# Fitting a minibinder to a PemK/MazF toxin

An exposed stretch of β-strand poses a double chemical problem. Its backbone needs hydrogen-bond partners, while the side chains around it, some greasy and some charged, need neighbors of suitable shape and polarity. Here that surface belongs to a bacterial PemK/MazF family toxin from a type II toxin-antitoxin system.

Target sequence: METPNQKRRPVLVVSRDEVIPVLNNVVVAPITSTIRNIPTCIPVGPDEGIDHDSVATFDNLAAVPKSVLTKRLGKLSADGRRRICEALAAVANC

Starting binder: MIFRKLSFTKKNIRLLRRYFPEKEVRRMIKKRAKVWMLESNGPTAFPVLYPDEPPPAIFYEALLPN

The two are predicted to dock like this:
């Protein structure tokens, strides 16, 4: 059930449970249908449980409470998973 | 909001011990994990990637503020 100030939207969870014990937050990359072919954006789509061709954008990483995660949609492809470290590095200028 | 990589300096290890069990911090160092900090008025999350383990990478529907 959605409140007036909240929306349901897909996110990619990119943190491990290691931050959970104290902060109860996970790091998420939002999913957007605005496609960009750049290192901080990982292509995602229906094969992974996302309705339309989209990207997970690491330019907009956020920490959210674990309790806001309501429904598991799927798992990022092996190709996408290999890109996570590079996307994080591109955001943090590693 | 600030997102930055943490090296395993004395200061950063002390910081990580405030948020993670000692066993996990030792594992990060031993495995040469890549650790970042996401902060807004202090630390809010610490993504951790181990070189020998795949990232979790699960899609969820989330109920988020507008």
């Amino acid at each position: 059930m959605e409140t007036p100030n909240q929306k349901r939207r897909p996110v990619l969870v990119v943190s491990r449970d290691e931050v959970i014990p104290v902060l109860n937050n996970v790091v998420v990359a939002p999913i957007t249908s605005t496609i960009r072919n750049i290192p901080t954006c990982i292509p995602v789509g229906p094969d992974e449980g996302i309705d339309h061709d989209s990207v997970a954008t690491f330019d907009n990483l956020a920490a959210v409470p674990k309790s806001v995660l309501t429904k598991r949609l799927g798992k990022l492809s092996a190709d996408g998973r290999r890109r996570i470290c590079e996307a994080l590095a591109a955001v943090a200028n590693c | 909001m600030i997102f930055r990589k943490l090296s395993f300096t004395k200061k950063n290890i002390r910081l990580l011990r405030r948020y993670f069990p000692e066993k996990e911090v030792r594992r990060m160092i031993k495995k040469r994990a890549k650790v970042w900090m996401l902060e807004s008025n202090g630390p809010t999350a610490f993504p951790v990637l181990y070189p020998d383990e795949p990232p979790p990478a699960i899609f969820y529907e989330a109920l988020l503020p507008n």

The 66-residue binder lays its fourth strand along the target's strands, while its other strands face a largely nonpolar patch that includes a target helix. Each round mutates the best design so far, the baseline. Every structure, and every gain, loss or tie, is a computational estimate rather than a measurement.

## Round 1: Y60->R

At first pass, Y60->R is predicted to hurt binding badly. Binder Y60, on the fourth strand, hydrogen-bonds through its backbone to target V11 and lies against V13, L69, K71 and R72. The variant has no reliable pose to inspect, but arginine plausibly suits neither the nonpolar residues nor the positive ones.

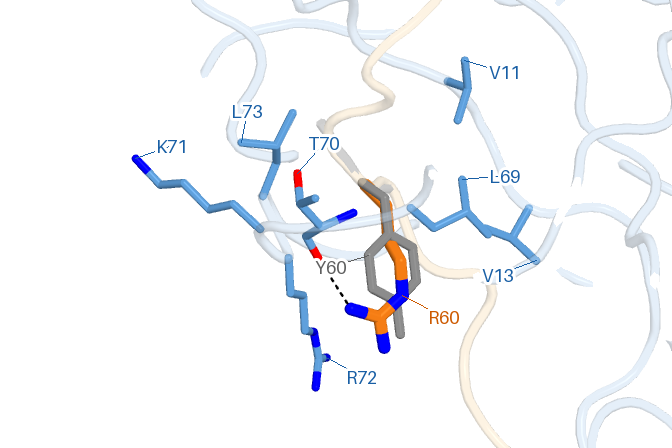
Y60->R near target V11, V13, L69, K71 and R72, with the old side chain gray, the new one orange and target residues blue. Each close-up shows one of several predicted models, with close polar atoms joined by dashes; the discussion ignores those that don't recur across predictions.

## Round 2: W36->I, F46->M, A57->W

Carrying W36->I, F46->M and A57->W, the binder is predicted to bind far worse than the baseline. Binder W36 covers target L88, F46 covers target L23, and A57 sits in a loop against target L76 and R81. Lost aromatic surface or crowding by the new tryptophan could be responsible; without a trustworthy pose, we cannot say which.

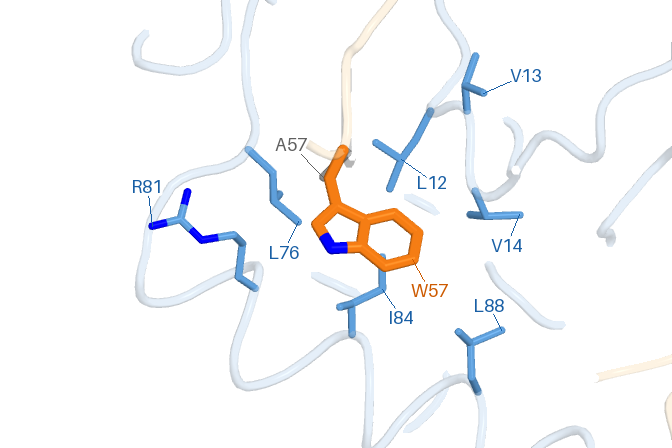
A57->W near target L12, L76, R81 and I84.

## Round 3: A45->K, L49->Q

The pair A45->K and L49->Q falls far below the baseline in predicted binding. On the binder's third strand, A45 grazes target L23, V27 and A63, and L49 rests on target C85 and L88. The placement becomes uncertain, perhaps because both mutations bring polar groups to a greasy surface.

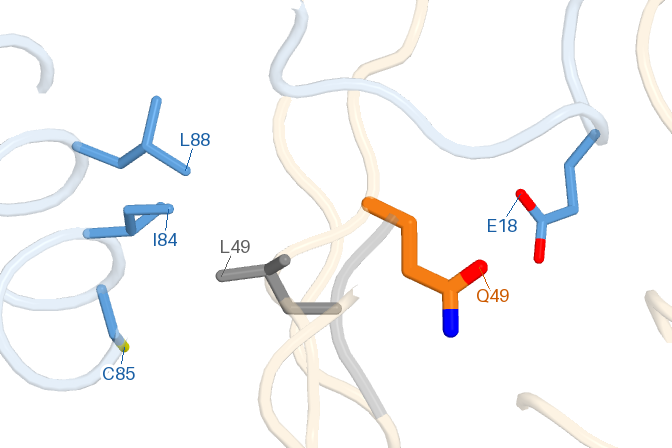
L49->Q near target I84, C85 and L88, with the variant laid onto the earlier design's pose.

## Round 4: R18->L, F20->Y

With R18->L and F20->Y, predicted affinity is greatly diminished, and no dependable pose emerges. Binder R18, in the first helix, only brushes target V22, while F20 in the following loop leans on target V19. These modest contacts do not explain so large a loss.

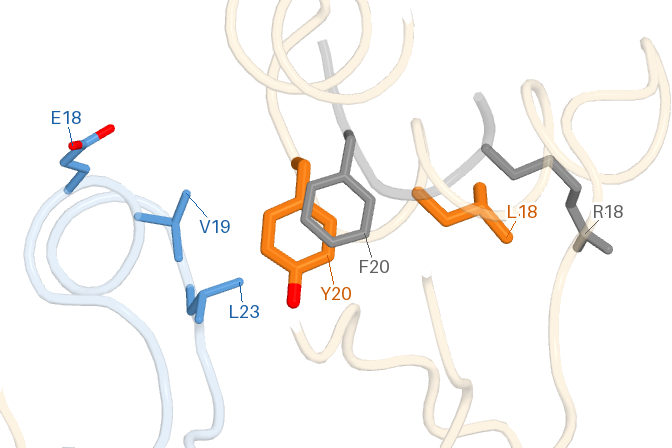
F20->Y and R18->L near target E18, V19 and L23.

## Round 5: V48->H, I58->V, F59->W

On a first look, V48->H, I58->V and F59->W seem to hurt modelled binding severely. Binder V48 hardly reaches target R16, and I58 lies on target R72 and K75. Binder F59 is well surrounded, by target L12, I31, V44, I50 and their neighbors. Tryptophan may overfill that pocket, although the pose is unresolved and the mutations cannot be separated.

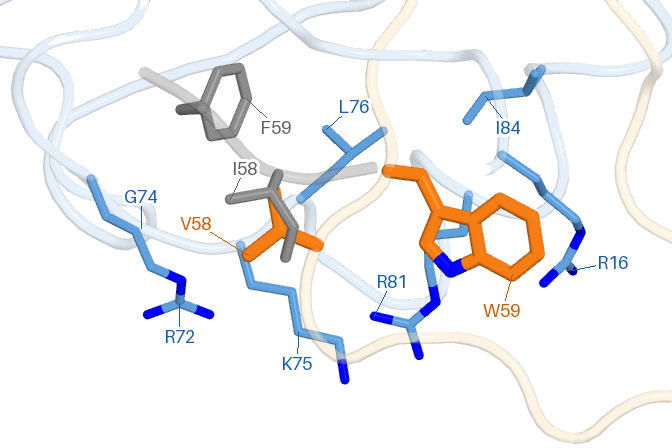
F59->W and I58->V near target R72, G74, K75 and L76, with the variant laid onto the earlier design's pose.

## Round 6: F3->V, Y60->L

With F3->V and Y60->L, the binder is expected to bind like the baseline, which stays. On the first strand, V3 keeps target V91 and A92 but no longer reaches L61 or L88. Binder L60 loses target K71 yet retains V13, L69, R72 and the backbone bond to V11. Set beside round 1, this suggests that position 60 needs nonpolar surface more than a ring.

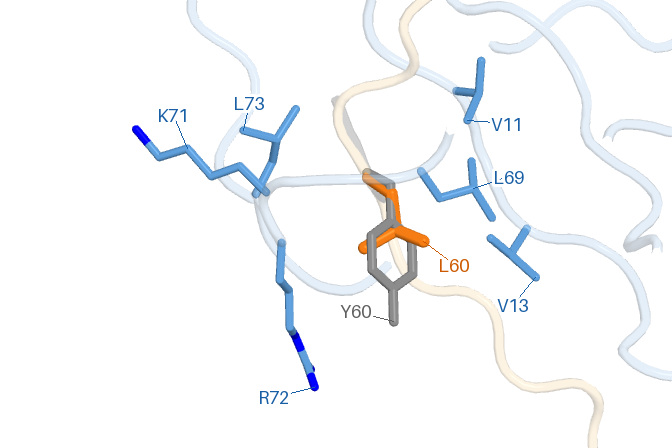
Y60->L near target V11, V13, L69, K71 and R72.

## Round 7: I58->Y

The single mutation I58->Y outperforms the baseline in predicted binding and is carried forward. Tyrosine preserves the backbone bond to target V13 and the contacts with R72 and K75, and also reaches D17. A ring with a polar tip plausibly suits these long, charged side chains. Binder E24 also gains a salt bridge to target R16, so the benefit may not be entirely local.

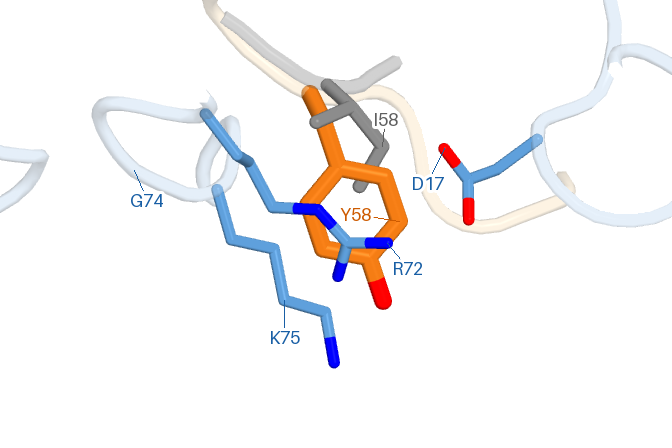
I58->Y near target D17, R72, G74 and K75.

## Round 8: P21->A, K34->Y, L38->A

After P21->A, K34->Y and L38->A, computed affinity drops sharply. Binder position 21 lets go of target V22, while Y34 touches target C85 just as the lysine did. On the second strand, L38 covers target V27, L61, A62 and A63, whereas alanine only skims V27. Uncovering that patch is a likely cost, though it is not tested alone.

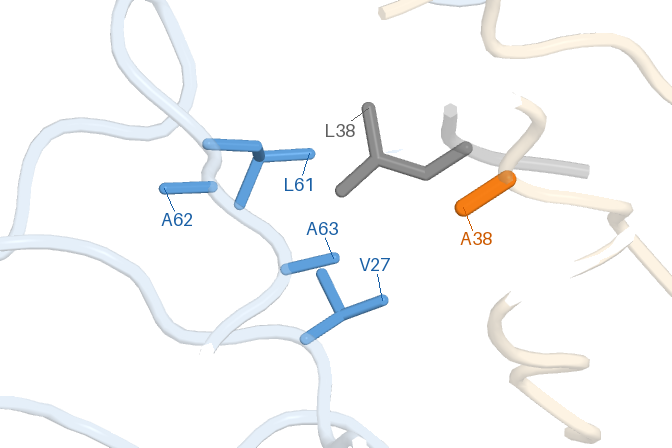
L38->A near target V27, L61, A62 and A63.

## Round 9: F3->L, P47->V

A quick assessment of F3->L and P47->V predicts that they help binding, and both enter the baseline. Binder L3 keeps all of phenylalanine's partners: target L61, L88, V91 and A92. Binder V47 holds target V27 but gives up L88, and elsewhere Y19 gains a backbone bond to target V22. Valine may favor the third strand's geometry more than proline does, but the credit belongs to the pair.

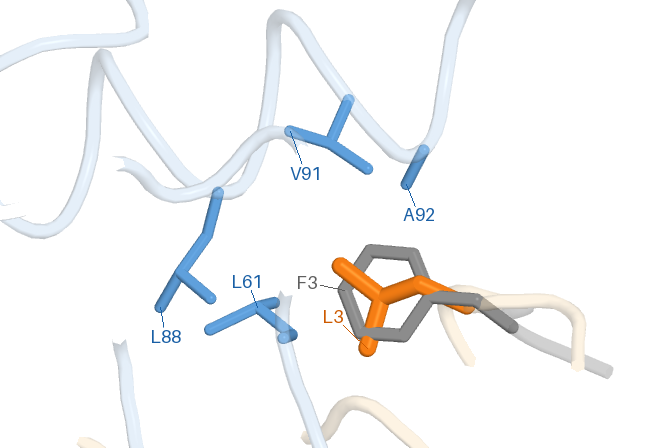
F3->L near target L61, L88, V91 and A92.

## Round 10: P43->Y

Carrying P43->Y, the binder is predicted to bind much like the baseline, so the mutation is set aside. Proline, on the third strand, scarcely meets target L23; tyrosine spreads over target N25, A63 and P65. Meanwhile binder L3 loses target L88 and T44 loses target A63, which may offset the added surface.

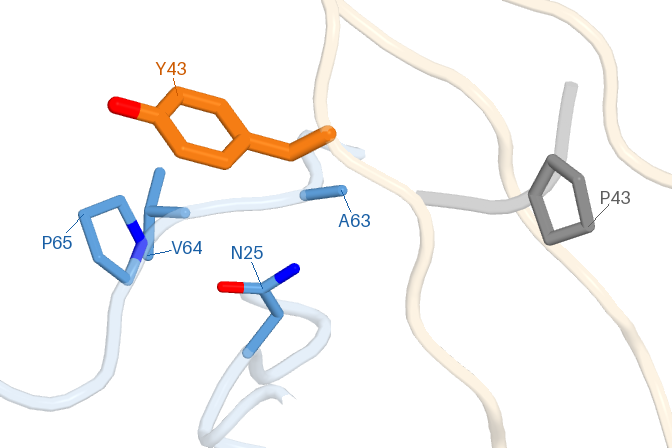
P43->Y near target N25, A63, V64 and P65, with the old binder laid onto the new pose.

## Round 11: L3->K, E24->D

Together, L3->K and E24->D underperform the baseline in modelled binding. Binder K3 keeps target L61 and V91 and adds a backbone bond to N93, but loses L88 and A92. In the second helix, the shorter D24 no longer reaches target V19. Both give up nonpolar contact, and lysine's charge is probably unwelcome on this patch.

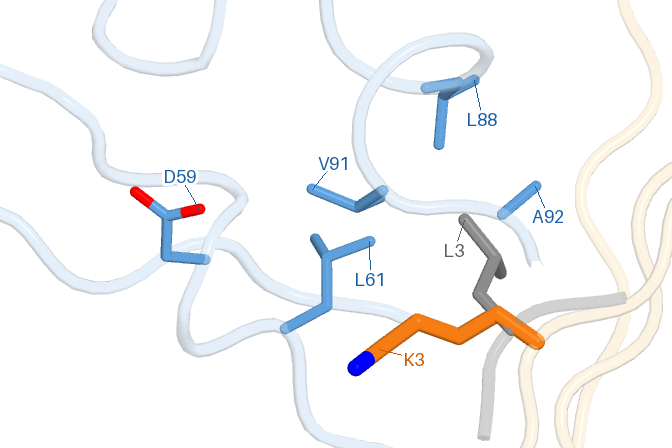
L3->K near target D59, L61, L88, V91 and A92.

## Round 12: P56->S, A62->L

For P56->S and A62->L, predicted affinity is much reduced. Serine loses the contact that the binder's loop proline makes with target R16. On the fourth strand, L62 retains target R9, V11 and V68 and adds V64, yet binder L63 and N66 lose contacts with target E2 and K7. The larger side chain may be displacing the binder's tail, though a looser loop could also contribute.

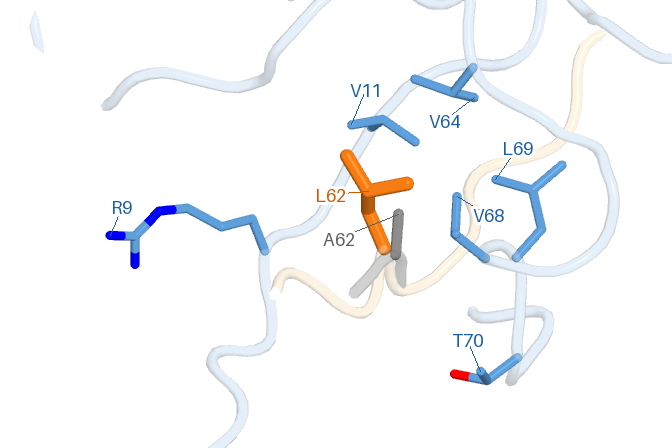
A62->L near target R9, V11, V64 and V68.

## Round 13: K34->P, Y58->V, F59->I

At first pass, K34->P, Y58->V and F59->I look neutral for predicted binding, and the baseline stands. Binder P34 largely withdraws from target C85, and V58 loses target K75 while keeping R72. Binder I59 still fits among target L12, I31, V44 and I50, with backbone bonds to L73 and G74 intact. The pocket apparently accepts a branched aliphatic side chain.

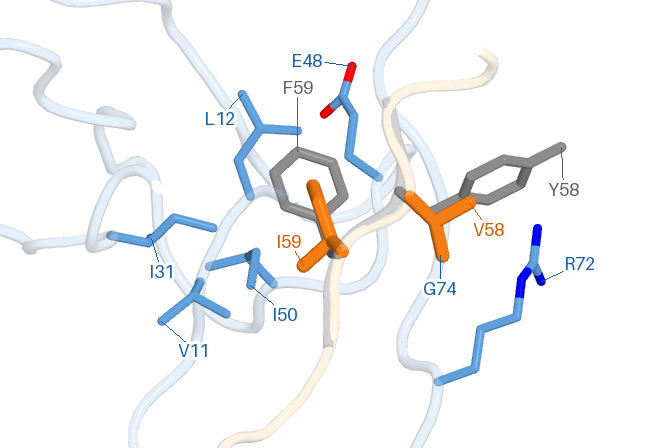
F59->I and Y58->V near target L12, I31, E48, I50 and R72.

## Round 14: A57->G, Y58->K, F59->I

With A57->G, Y58->K and F59->I, the binder should bind about as the baseline does, by prediction, and none is kept. Binder G57 loses side-chain contact with target L76, K58 brings positive charge beside target R72, and I59 misses target V44 and I50. All keep their backbone hydrogen bonds, which may explain the tolerance.

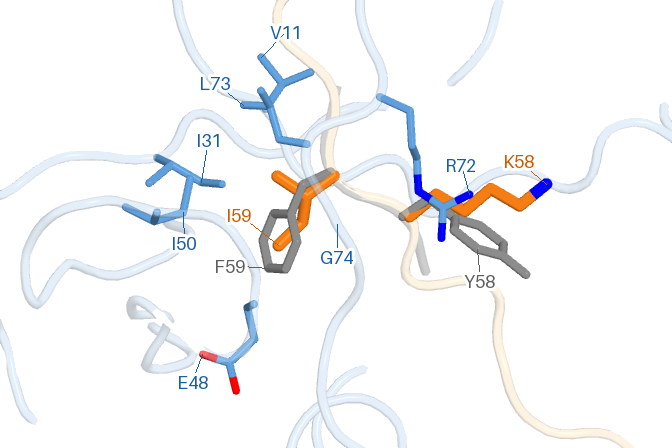
F59->I and Y58->K near target I31, E48, I50, R72 and L73.

## Round 15: P43->Y, A57->V, F59->I

The set P43->Y, A57->V and F59->I beats the baseline in computed binding and replaces it. Binder Y43 again covers target N25, A63 and P65, and I59 occupies its pocket. Where alanine touches target L76, V57 also reaches L12, R81 and I84. Since the other mutations have appeared in neutral variants, better filling by valine is an attractive explanation, but it is not isolated.

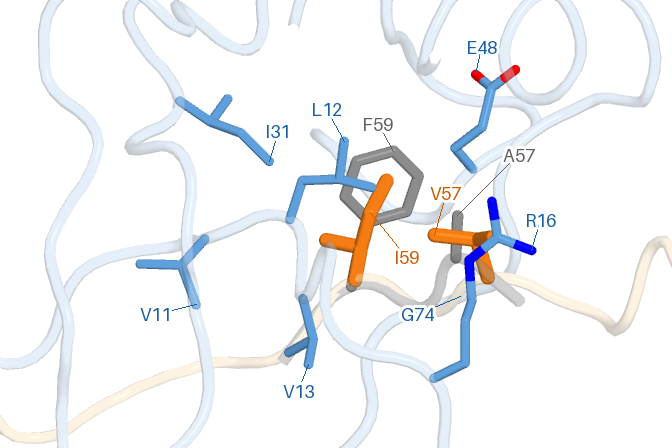
F59->I and A57->V near target L12, V13, I31, E48 and G74.

## Round 16: P21->A

With P21->A, predicted affinity is retained and the baseline is unchanged. The binder's loop proline only grazes target I20, and alanine makes no lasting contact. Little seems to depend on it here, which points toward the other mutations in round 8, although that baseline was different.

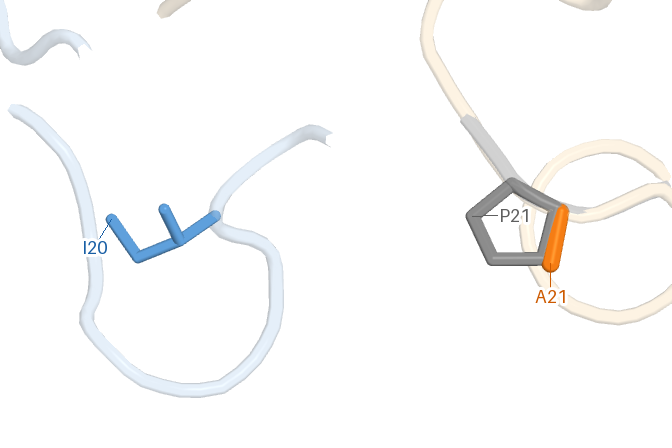
P21->A near target I20.

## Round 17: Y19->L, S40->G, Y58->M

A first look at Y19->L, S40->G and Y58->M predicts serious harm to binding. Binder L19 loses the backbone bond to target V22 and most contact with L23. Glycine removes the binder serine's hydrogen bond to the backbone of target A63, along with its snug fit against A62 and A63. Binder M58 keeps target R72 and K75 and reaches D17, so positions 19 and 40 are the likelier causes.

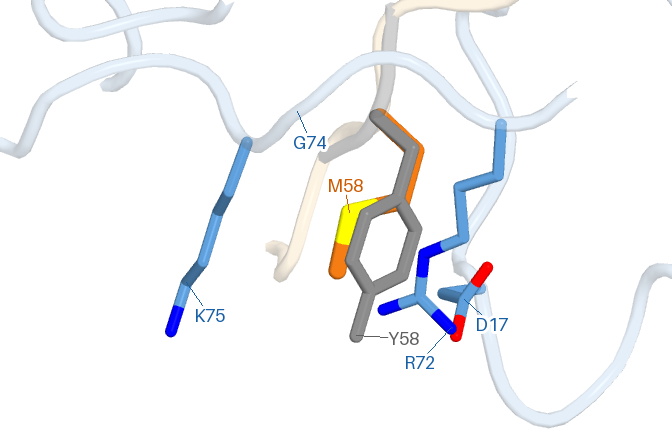
Y58->M near target D17, R72, G74 and K75.

## Round 18: A62->F

Carrying A62->F alone, the binder is predicted to bind far worse than the baseline. Like leucine, phenylalanine adds target V64 to the contacts with V11 and V68. Again the tail suffers: binder L63 loses target E2, and N66 loses its backbone bond to target N5. Both results suggest that this position has little room beyond a methyl group.

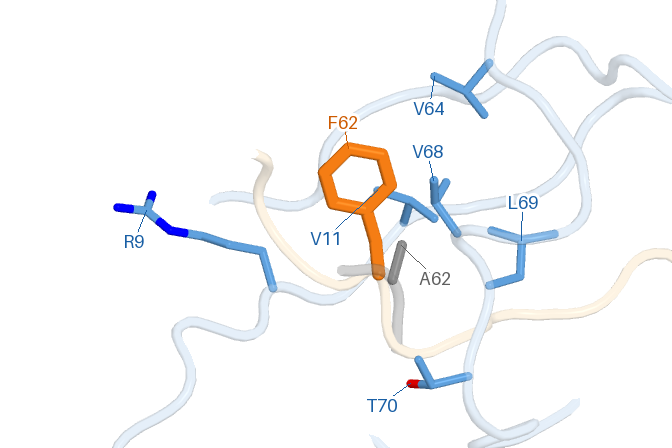
A62->F near target R9, V11, V64 and V68.

## Round 19: T44->I

The mutation T44->I matches the baseline in predicted binding and is not adopted. This third-strand binder residue hydrogen-bonds to target N25 through its backbone, which isoleucine does equally well. The threonine hydroxyl therefore seems dispensable.

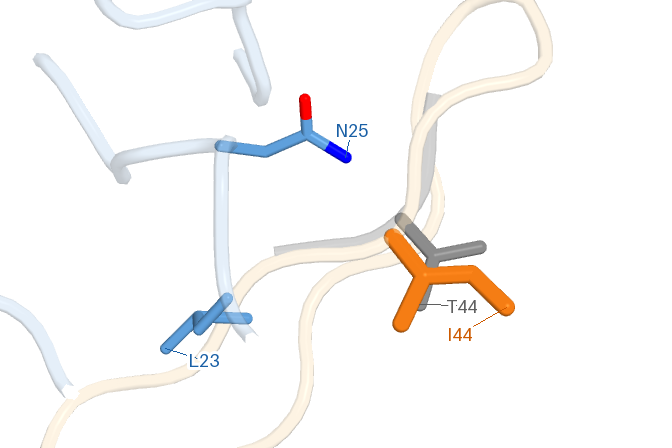
T44->I near target L23 and N25.

## What this target wants

The best design comes from round 15 and carries F3->L, P43->Y, P47->V, A57->V, I58->Y and F59->I. Its modelled interface is confident, and its predicted binding is far better than the starting binder's.

Final binder: MILRKLSFTKKNIRLLRRYFPEKEVRRMIKKRAKVWMLESNGYTAFVVLYPDEPPPVYIYEALLPN

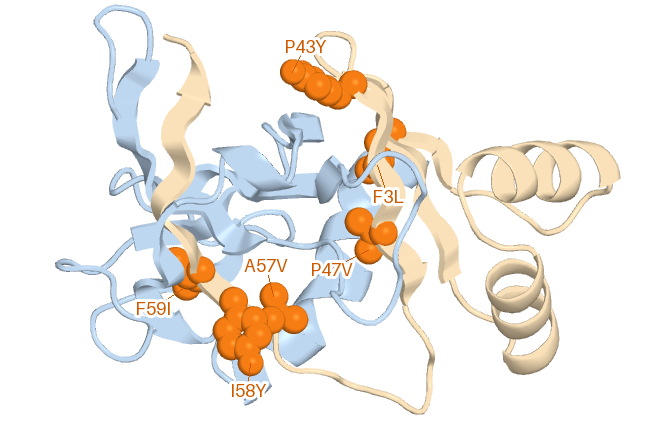
The whole final complex, with the target pale blue, the binder pale orange and side chains that differ from the start as orange spheres.

The predictions favor preserving the backbone hydrogen bonds that run from binder position 57 through the tail, with side chains sized to each site. That means valine at 57 against target L12, L76 and I84, and isoleucine or phenylalanine at 59 in the pocket by target I31 and I50. Tyrosine is favored at 58, though other residues can be tolerated. Position 60 takes tyrosine or leucine, and 62 should stay alanine. Binder E61 pairs with target R8, but its importance is untested.

Across the rest of the interface, the favored design keeps nonpolar side chains at binder positions 3, 36, 38, 47 and 49, covering target V27, L61, C85, L88 and V91. It also retains Y19 by target V22 and L23, and S40 for its hydrogen bond to target A63.

The clearest things to avoid are arginine at 60 and bulk at 62, each predicted to be very costly alone. Combined mutations also argue, less firmly, against tryptophan at 57 or 59, polar groups on the greasy patch, and trimming L38 or S40. Extra contact pays in these predictions only when the existing interface can accommodate it.